Engineer: The target is the Big-1 domain of the inverse autotransporter adhesin YeeJ from Escherichia coli O157:H7.

Target sequence: KLTLSASSPLIGVNSPTGATLTATLTSANGTPVEGQVINFSVTPEGATLSGGKVRTNSSGQAPVVLTSNKVGTYTVTASFHNGVTIQTQTIVKV

Starting minibinder: GETRFTIIDPNGRILLIISASGATEALAFLERALGVPISEVSEATFRVNEDAPDDALVDVELLRNGRRVSRRMPLRDLERFLDLIMEYALSQ

In silico complex, binder last:
Amino acid sequence: KLTLSASSPLIGVNSPTGATLTATLTSANGTPVEGQVINFSVTPEGATLSGGKVRTNSSGQAPVVLTSNKVGTYTVTASFHNGVTIQTQTIVKV
Amino acid sequence: GETRFTIIDPNGRILLIISASGATEALAFLERALGVPISEVSEATFRVNEDAPDDALVDVELLRNGRRVSRRMPLRDLERFLDLIMEYALSQ
Repeated sequence: KLTLSASSPLIGVNSPTGATLTATLTSANGTPVEGQVINFSVTPEGATLSGGKVRTNSSGQAPVVLTSNKVGTYTVTASFHNGVTIQTQTIVKV
Repeated sequence: GETRFTIIDPNGRILLIISASGATEALAFLERALGVPISEVSEATFRVNEDAPDDALVDVELLRNGRRVSRRMPLRDLERFLDLIMEYALSQ
């Protein structure tokens, strides 16, 4: 199971803290999956992610931070690929 | 090719998108559950209420050979399909 959550669905332009997007990866039985690379992207242009590739930690989590100096509605996609491609999305408004 | 599986909530929000071609066990299971040869399907969309009982029916819209086909399956079968996909992915 792959999920993506945001610390806030709305942040201010040039927010110093931004929004933290956390991907969580668990096995079929609910066990956290450590060490898997999660790819992050954002559309449309105008927002910055702190990283594009993040490995899941011992809790199965891979966090990135979104910031932006441009008003907009941004869709963040977290994906991983290992024989199949699995993706999930969430929205952050600025 | 690959088949694209999209899982959405009742409001149409995307919960999950899966692209798969090599997960033979998972695809064979899905074919039996839906009664449709998955090799002929390019897209499948599952409308899911995650809070529903395991025997609640999930609406499935398929694009088979360019034509829309509707099916239903129990939520437990969708969950099994997703488990098989994850097991395949983690075994690679």

Analyst: All structures and outcomes here are computed predictions, not measurements.

Engineer: The first variant swaps binder serine 19 to threonine, serine 21 to aspartate and isoleucine 85 to methionine. Ser19 pairs backbones with target Thr85, Ser21 has no stable contact, and Ile85 rests on target Ile86. Gain, loss or neutral?

Analyst: A predicted gain, making this the incumbent. Thr19 keeps the pairing, Asp21 grazes target Gly83, and Met85 lies against target Val84. Binder Met86 trades target Ser27 for Ile86, and binder Ile17 adds packing on target Gln87. Threonine's preference for strands may help, but no swap is isolated.

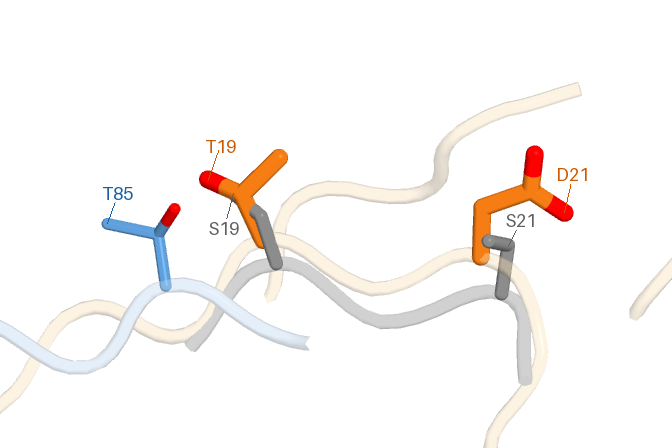
Serine 19 to threonine and serine 21 to aspartate near target Thr85, with old side chains gray, new ones orange and target residues blue. Each close-up shows one of several predicted models, with close polar atoms joined by dashes; the text counts only contacts that most of the models share.

Engineer: Is binding lower or higher after threonine 19 to alanine, aspartate 83 to arginine and alanine 89 to leucine? Thr19 pairs with target Thr85, Asp83 meets target Ala28, and Ala89 touches target Phe80 while its backbone hydrogen-bonds to target Asn82.

Analyst: Far lower, by prediction. No reliable bound arrangement emerges. Leucine may crowd Ala89's site, though the other swaps could also be responsible.

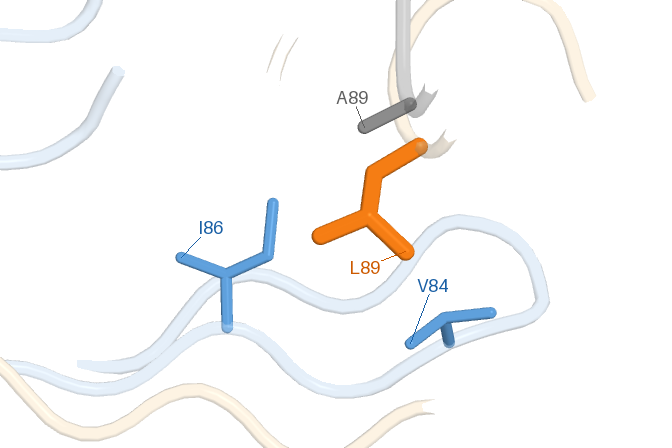
Alanine 89 to leucine near target Val84 and Ile86, with the old binder overlaid on the new pose.

Engineer: Do isoleucine 14 to tyrosine, glutamate 87 to phenylalanine and glutamine 92 to threonine make a better binder? Ile14 contacts target Gln89, Glu87 skims target Ala28, and Gln92 meets target Asn82.

Analyst: No, a much worse one is predicted. Its placement on the target is uncertain, so poor accommodation of the aromatic rings is only a guess.

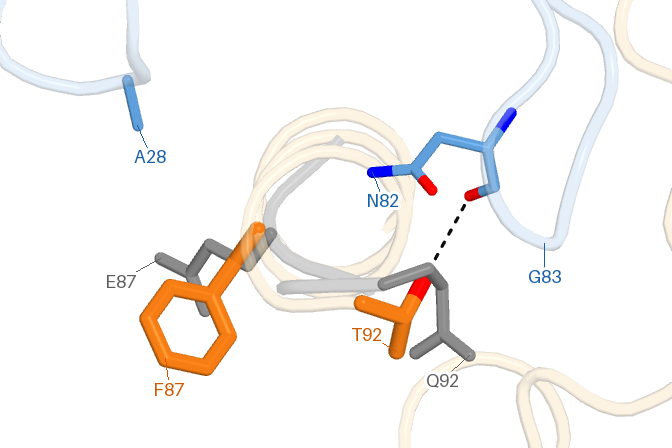
Glutamine 92 to threonine and glutamate 87 to phenylalanine, with target Ala28, Asn82 and Gly83.

Engineer: Would arginine 71 to threonine disrupt binding? This binder strand position has no lasting target contact.

Analyst: No, predicted binding improves slightly, and this becomes the incumbent. Thr71 also stays off the target, so any benefit may come from steadying the binder's own sheet.

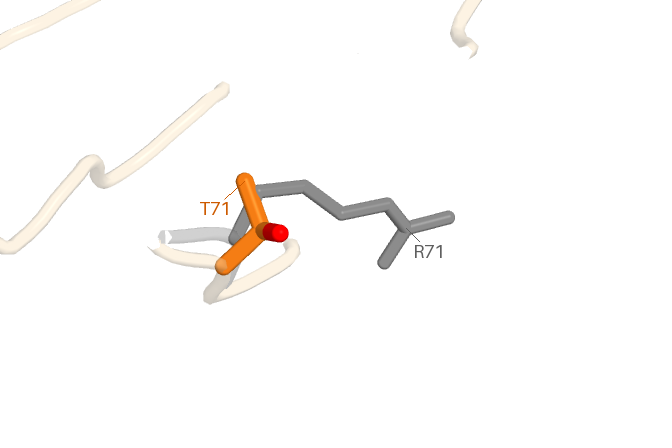
Arginine 71 to threonine, with no target residue nearby.

Engineer: How would you label threonine 3 to isoleucine with arginine 32 to alanine: gain, loss or neutral? They sit in the binder's first strand and first helix, neither engaging the target.

Analyst: A computed loss. Both remain outside the interface, yet binder Met85 leaves target Val84, Tyr88 leaves target Gly83, and Ala89 loses its bond to target Asn82. Despite added packing elsewhere, this suggests an indirect shift of the binding helix.

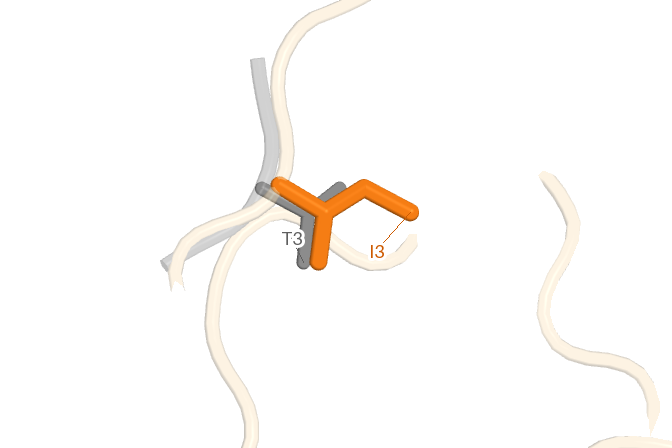
Threonine 3 to isoleucine, with no target residue close enough to show.

Engineer: Does binding fall or rise with glutamate 79 to arginine, methionine 86 to leucine and tyrosine 88 to arginine? In this binder helix, Glu79 has no regular target partner, Met86 touches target Lys1, Leu25, Phe80 and Ile86, and Tyr88 covers target Gly83 and Val84.

Analyst: Modelled binding falls sharply. Arg79 stays uninvolved, Leu86 reaches only target Ser27, and Arg88 retains only target Val84. Lost hydrophobic packing probably outweighs the additions, including a salt bridge from binder Glu50 to target Lys1.

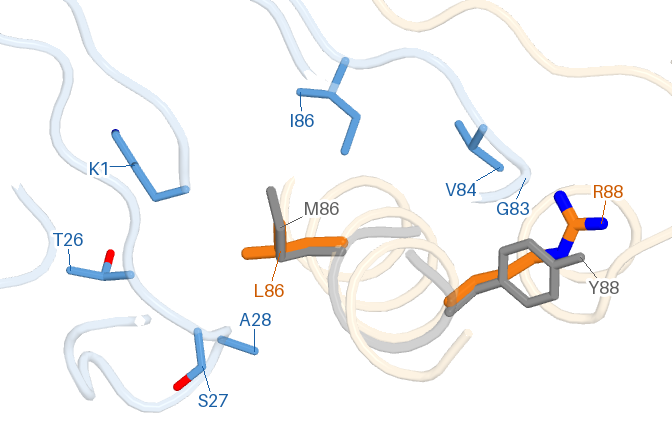
Methionine 86 to leucine and tyrosine 88 to arginine, with target Lys1, Ser27, Gly83, Val84 and Ile86 among the residues shown.

Engineer: Does isoleucine 17 to tyrosine improve the binder? Ile17 both pairs backbones with target Gln87 and packs against it.

Analyst: No, it is predicted to be far worse. Tyr17 keeps both interactions, but binder Ile14, Met85 and Tyr88 lose target Gln89, Val84 and Gly83, respectively, while binder Arg13 and Ile18 gain contacts. The larger ring may reseat the binder unfavorably.

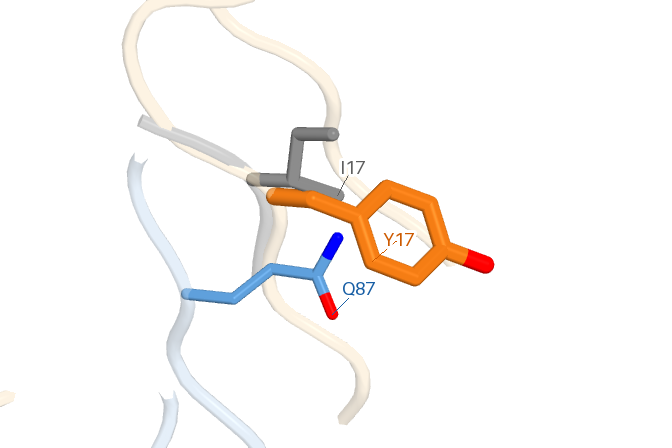
Isoleucine 17 to tyrosine beside target Gln87.

Engineer: Would binding suffer from isoleucine 8 to glutamate, valine 69 to glutamate and methionine 73 to isoleucine? None of these binder strand residues consistently touches the target.

Analyst: No, predicted binding looks undisturbed, and the incumbent stays. The replacements also lie outside the interface, which may explain the tolerance. Binder Ile18 picks up target Ile86 and Leu90 picks up target Phe80, without evident benefit.

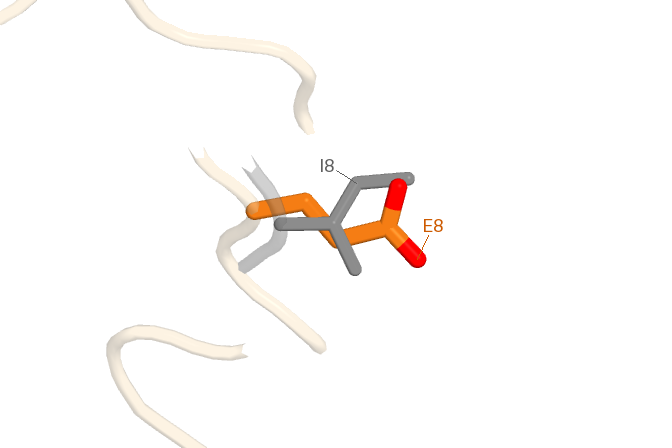
Isoleucine 8 to glutamate, with no target residue in range.

Engineer: Gain, loss or neutral for alanine 20 to phenylalanine, methionine 86 to isoleucine and alanine 89 to leucine? Ala20 rests on target Val84, Met86 on target Lys1, Leu25, Phe80 and Ile86, and Ala89 meets target Phe80 and Asn82.

Analyst: A large predicted loss, with no dependable docking geometry. Both variants containing Leu89 behave this way, hinting at limited room there, though neither isolates it.

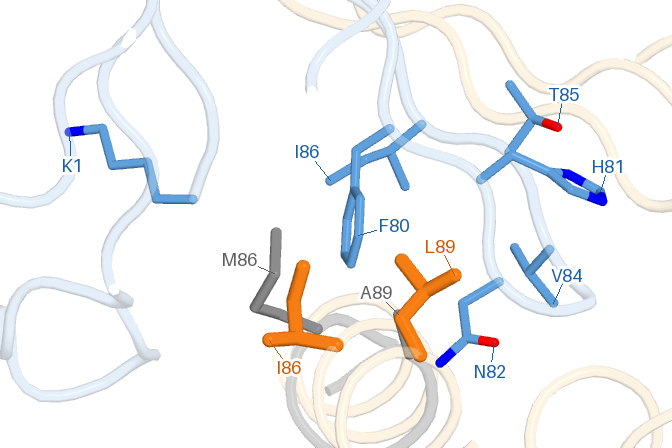
Alanine 89 to leucine and methionine 86 to isoleucine, with target residues including Lys1, Phe80, Asn82 and Ile86.

Engineer: Is binding lower or higher after glycine 1 to serine, glycine 22 to glutamate and valine 41 to isoleucine? All are binder loop residues without persistent target contacts.

Analyst: Slightly higher in the prediction, giving a new incumbent. Only Glu22 reaches the target, brushing its Gly83. Replacing glycines may stiffen the loops, but the contacts explain little.

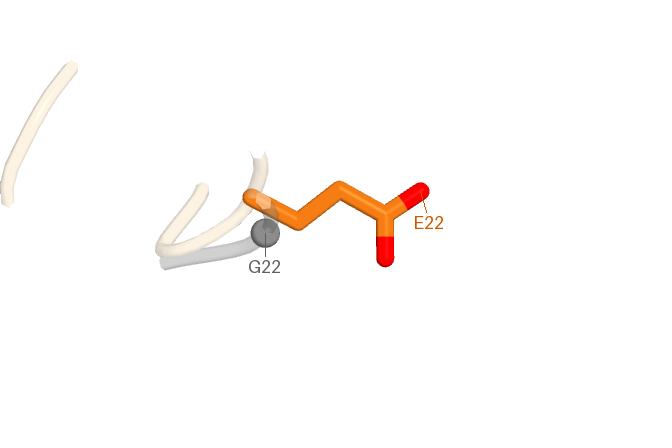
Glycine 22 to glutamate, with no target residue close enough to draw.

Engineer: Do isoleucine 17 to valine, threonine 19 to glutamate and tyrosine 88 to leucine make a better binder? Ile17 and Thr19 pair with target Gln87 and Thr85, and Tyr88 covers target Gly83 and Val84.

Analyst: No, a far worse one is expected. Backbone pairing survives, but Leu88 keeps only target Val84, and binder Asp83 and Met85 lose target Ala28 and Val84. New contacts elsewhere apparently cannot compensate.

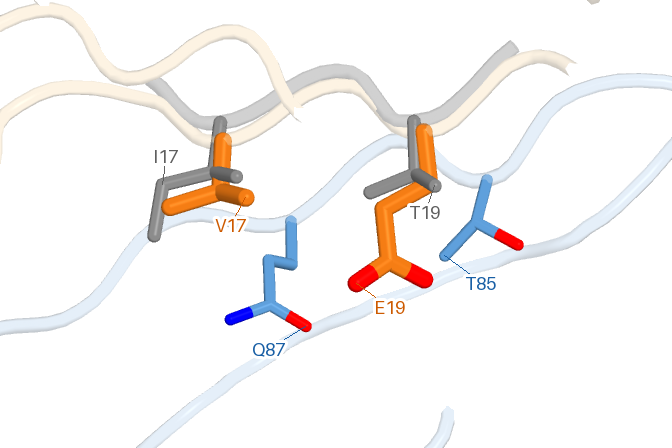
Isoleucine 17 to valine and threonine 19 to glutamate, with target Thr85 and Gln87.

Engineer: Would glutamate 61 to arginine disrupt binding? Glu61 occupies a binder strand outside the interface.

Analyst: Yes, modelled binding weakens slightly. Arg61 makes no stable target contact either, but binder Asp83 loses target Ala28 and Ala89 loses target Phe80. The charge reversal might nudge the helix indirectly.

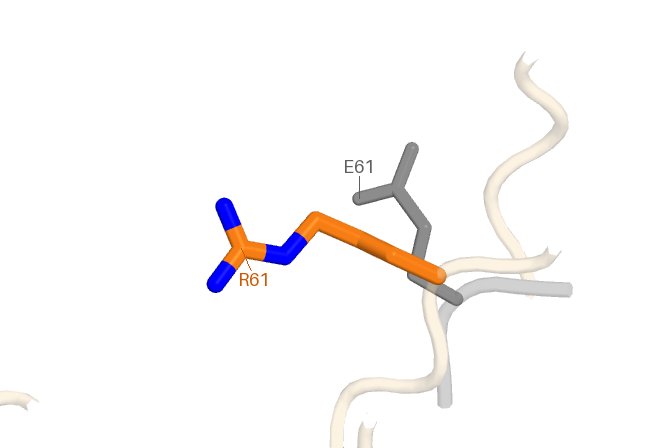
Glutamate 61 to arginine, with no target residue nearby.

Engineer: Are methionine 86 to isoleucine and glutamate 87 to leucine together a gain, a loss or neutral? In this incumbent, Met86 contacts target Lys1 and Leu25, and Glu87 grazes target Ala28.

Analyst: A large computed loss. Binder Ile86 meets target Ile86 instead, Leu87 holds no contact, and binder Ile14 and Leu90 lose target Gln89 and Ser27. As with leucine at 86, a branched side chain may lack methionine's reach.

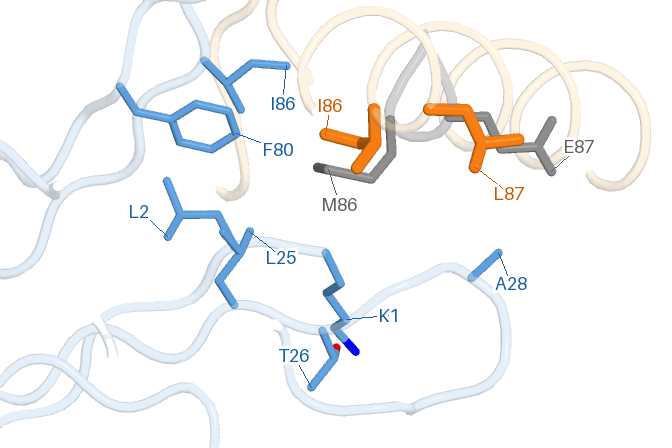
Methionine 86 to isoleucine and glutamate 87 to leucine, with target residues including Lys1, Leu25, Ala28, Phe80 and Ile86.

Engineer: Does binding go down or up with alanine 23 to proline and leucine 82 to glutamine? Binder Ala23, in a loop, skims target Val84, while Leu82, in the helix, has no regular target partner.

Analyst: Predicted binding goes up, and this becomes the incumbent. Neither new residue holds a target contact, so the interface offers no direct explanation. Proline may preorganize the loop following the pairing strand, but Gln82 could equally matter.

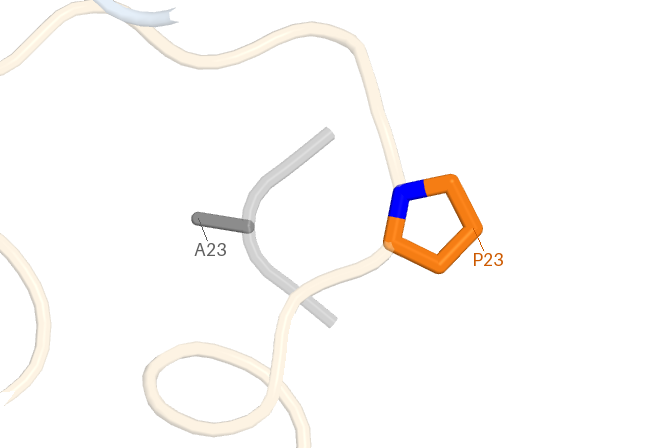
Alanine 23 to proline, with the old binder overlaid on the new pose and no target residue nearby.

Engineer: Does isoleucine 17 to asparagine make a better binder? Ile17 still pairs with and lies against target Gln87.

Analyst: No, a worse one is predicted. Asn17 preserves those contacts, but binder Met86 loses target Ile86, even as binder Arg13 hydrogen-bonds to target Thr90 and Glu50 forms a salt bridge with target Lys1. Given the tyrosine result, isoleucine's particular size and hydrophobic shape probably help seat the binder.

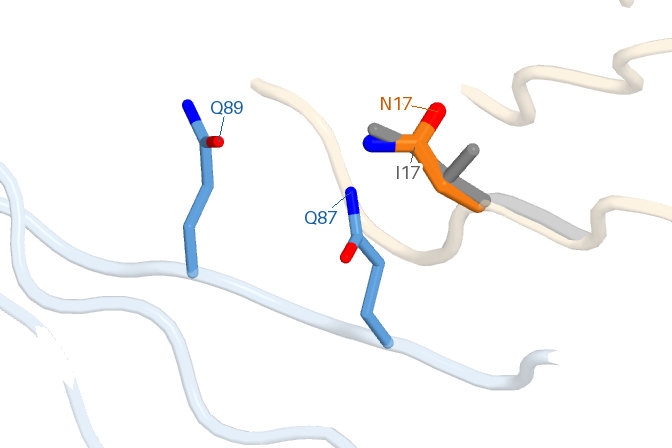
Isoleucine 17 to asparagine, with target Gln87 and Gln89.

Engineer: Which design is best overall?

Analyst: The incumbent carrying Ser1, Thr19, Asp21, Glu22, Pro23, Ile41, Thr71, Gln82 and Met85. It is predicted to bind far better than the start, with a confidently modelled interface.

Final sequence: SETRFTIIDPNGRILLIITADEPTEALAFLERALGVPISEISEATFRVNEDAPDDALVDVELLRNGRRVSTRMPLRDLERFQDLMMEYALSQ

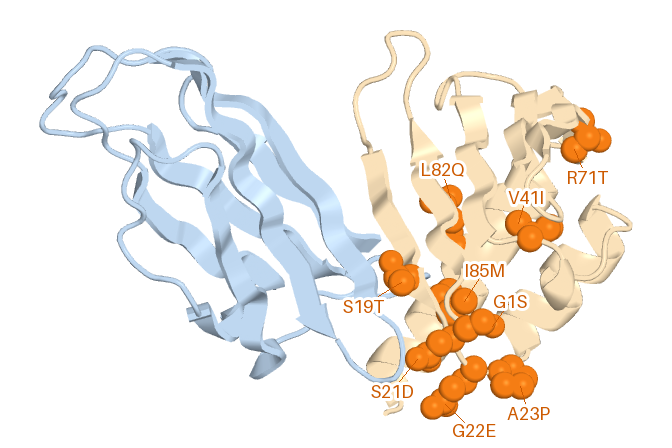
The final complex, with the target pale blue, the binder pale orange and side chains differing from the start as orange spheres.

Engineer: What does this target want from a binder?

Analyst: The predictions favor a strand whose backbone bonds to target Thr85, Gln87 and Thr88 through binder Thr19, Ile17 and Leu15, with binder Ile14 and Ile18 packing alongside. Isoleucine at 17 has the most direct support, since tyrosine and asparagine each fare worse alone.

They also favor a largely hydrophobic helix face on the binder. Long, flexible Met86 reaches target Lys1, Leu25, Phe80 and Ile86, and aromatic Tyr88 covers target Gly83 and Val84, aided by Met85. Small Ala89 fits by target Phe80 and Asn82, while Leu90 meets target Ser27, Val33 and Phe80.

They disfavor branching at binder position 86, bulk at 89 and losing the ring at 88, although that evidence comes from combined swaps. Several predicted gains arise in loops and supporting positions with the central contact residues left in place, but swaps away from the interface can also hurt.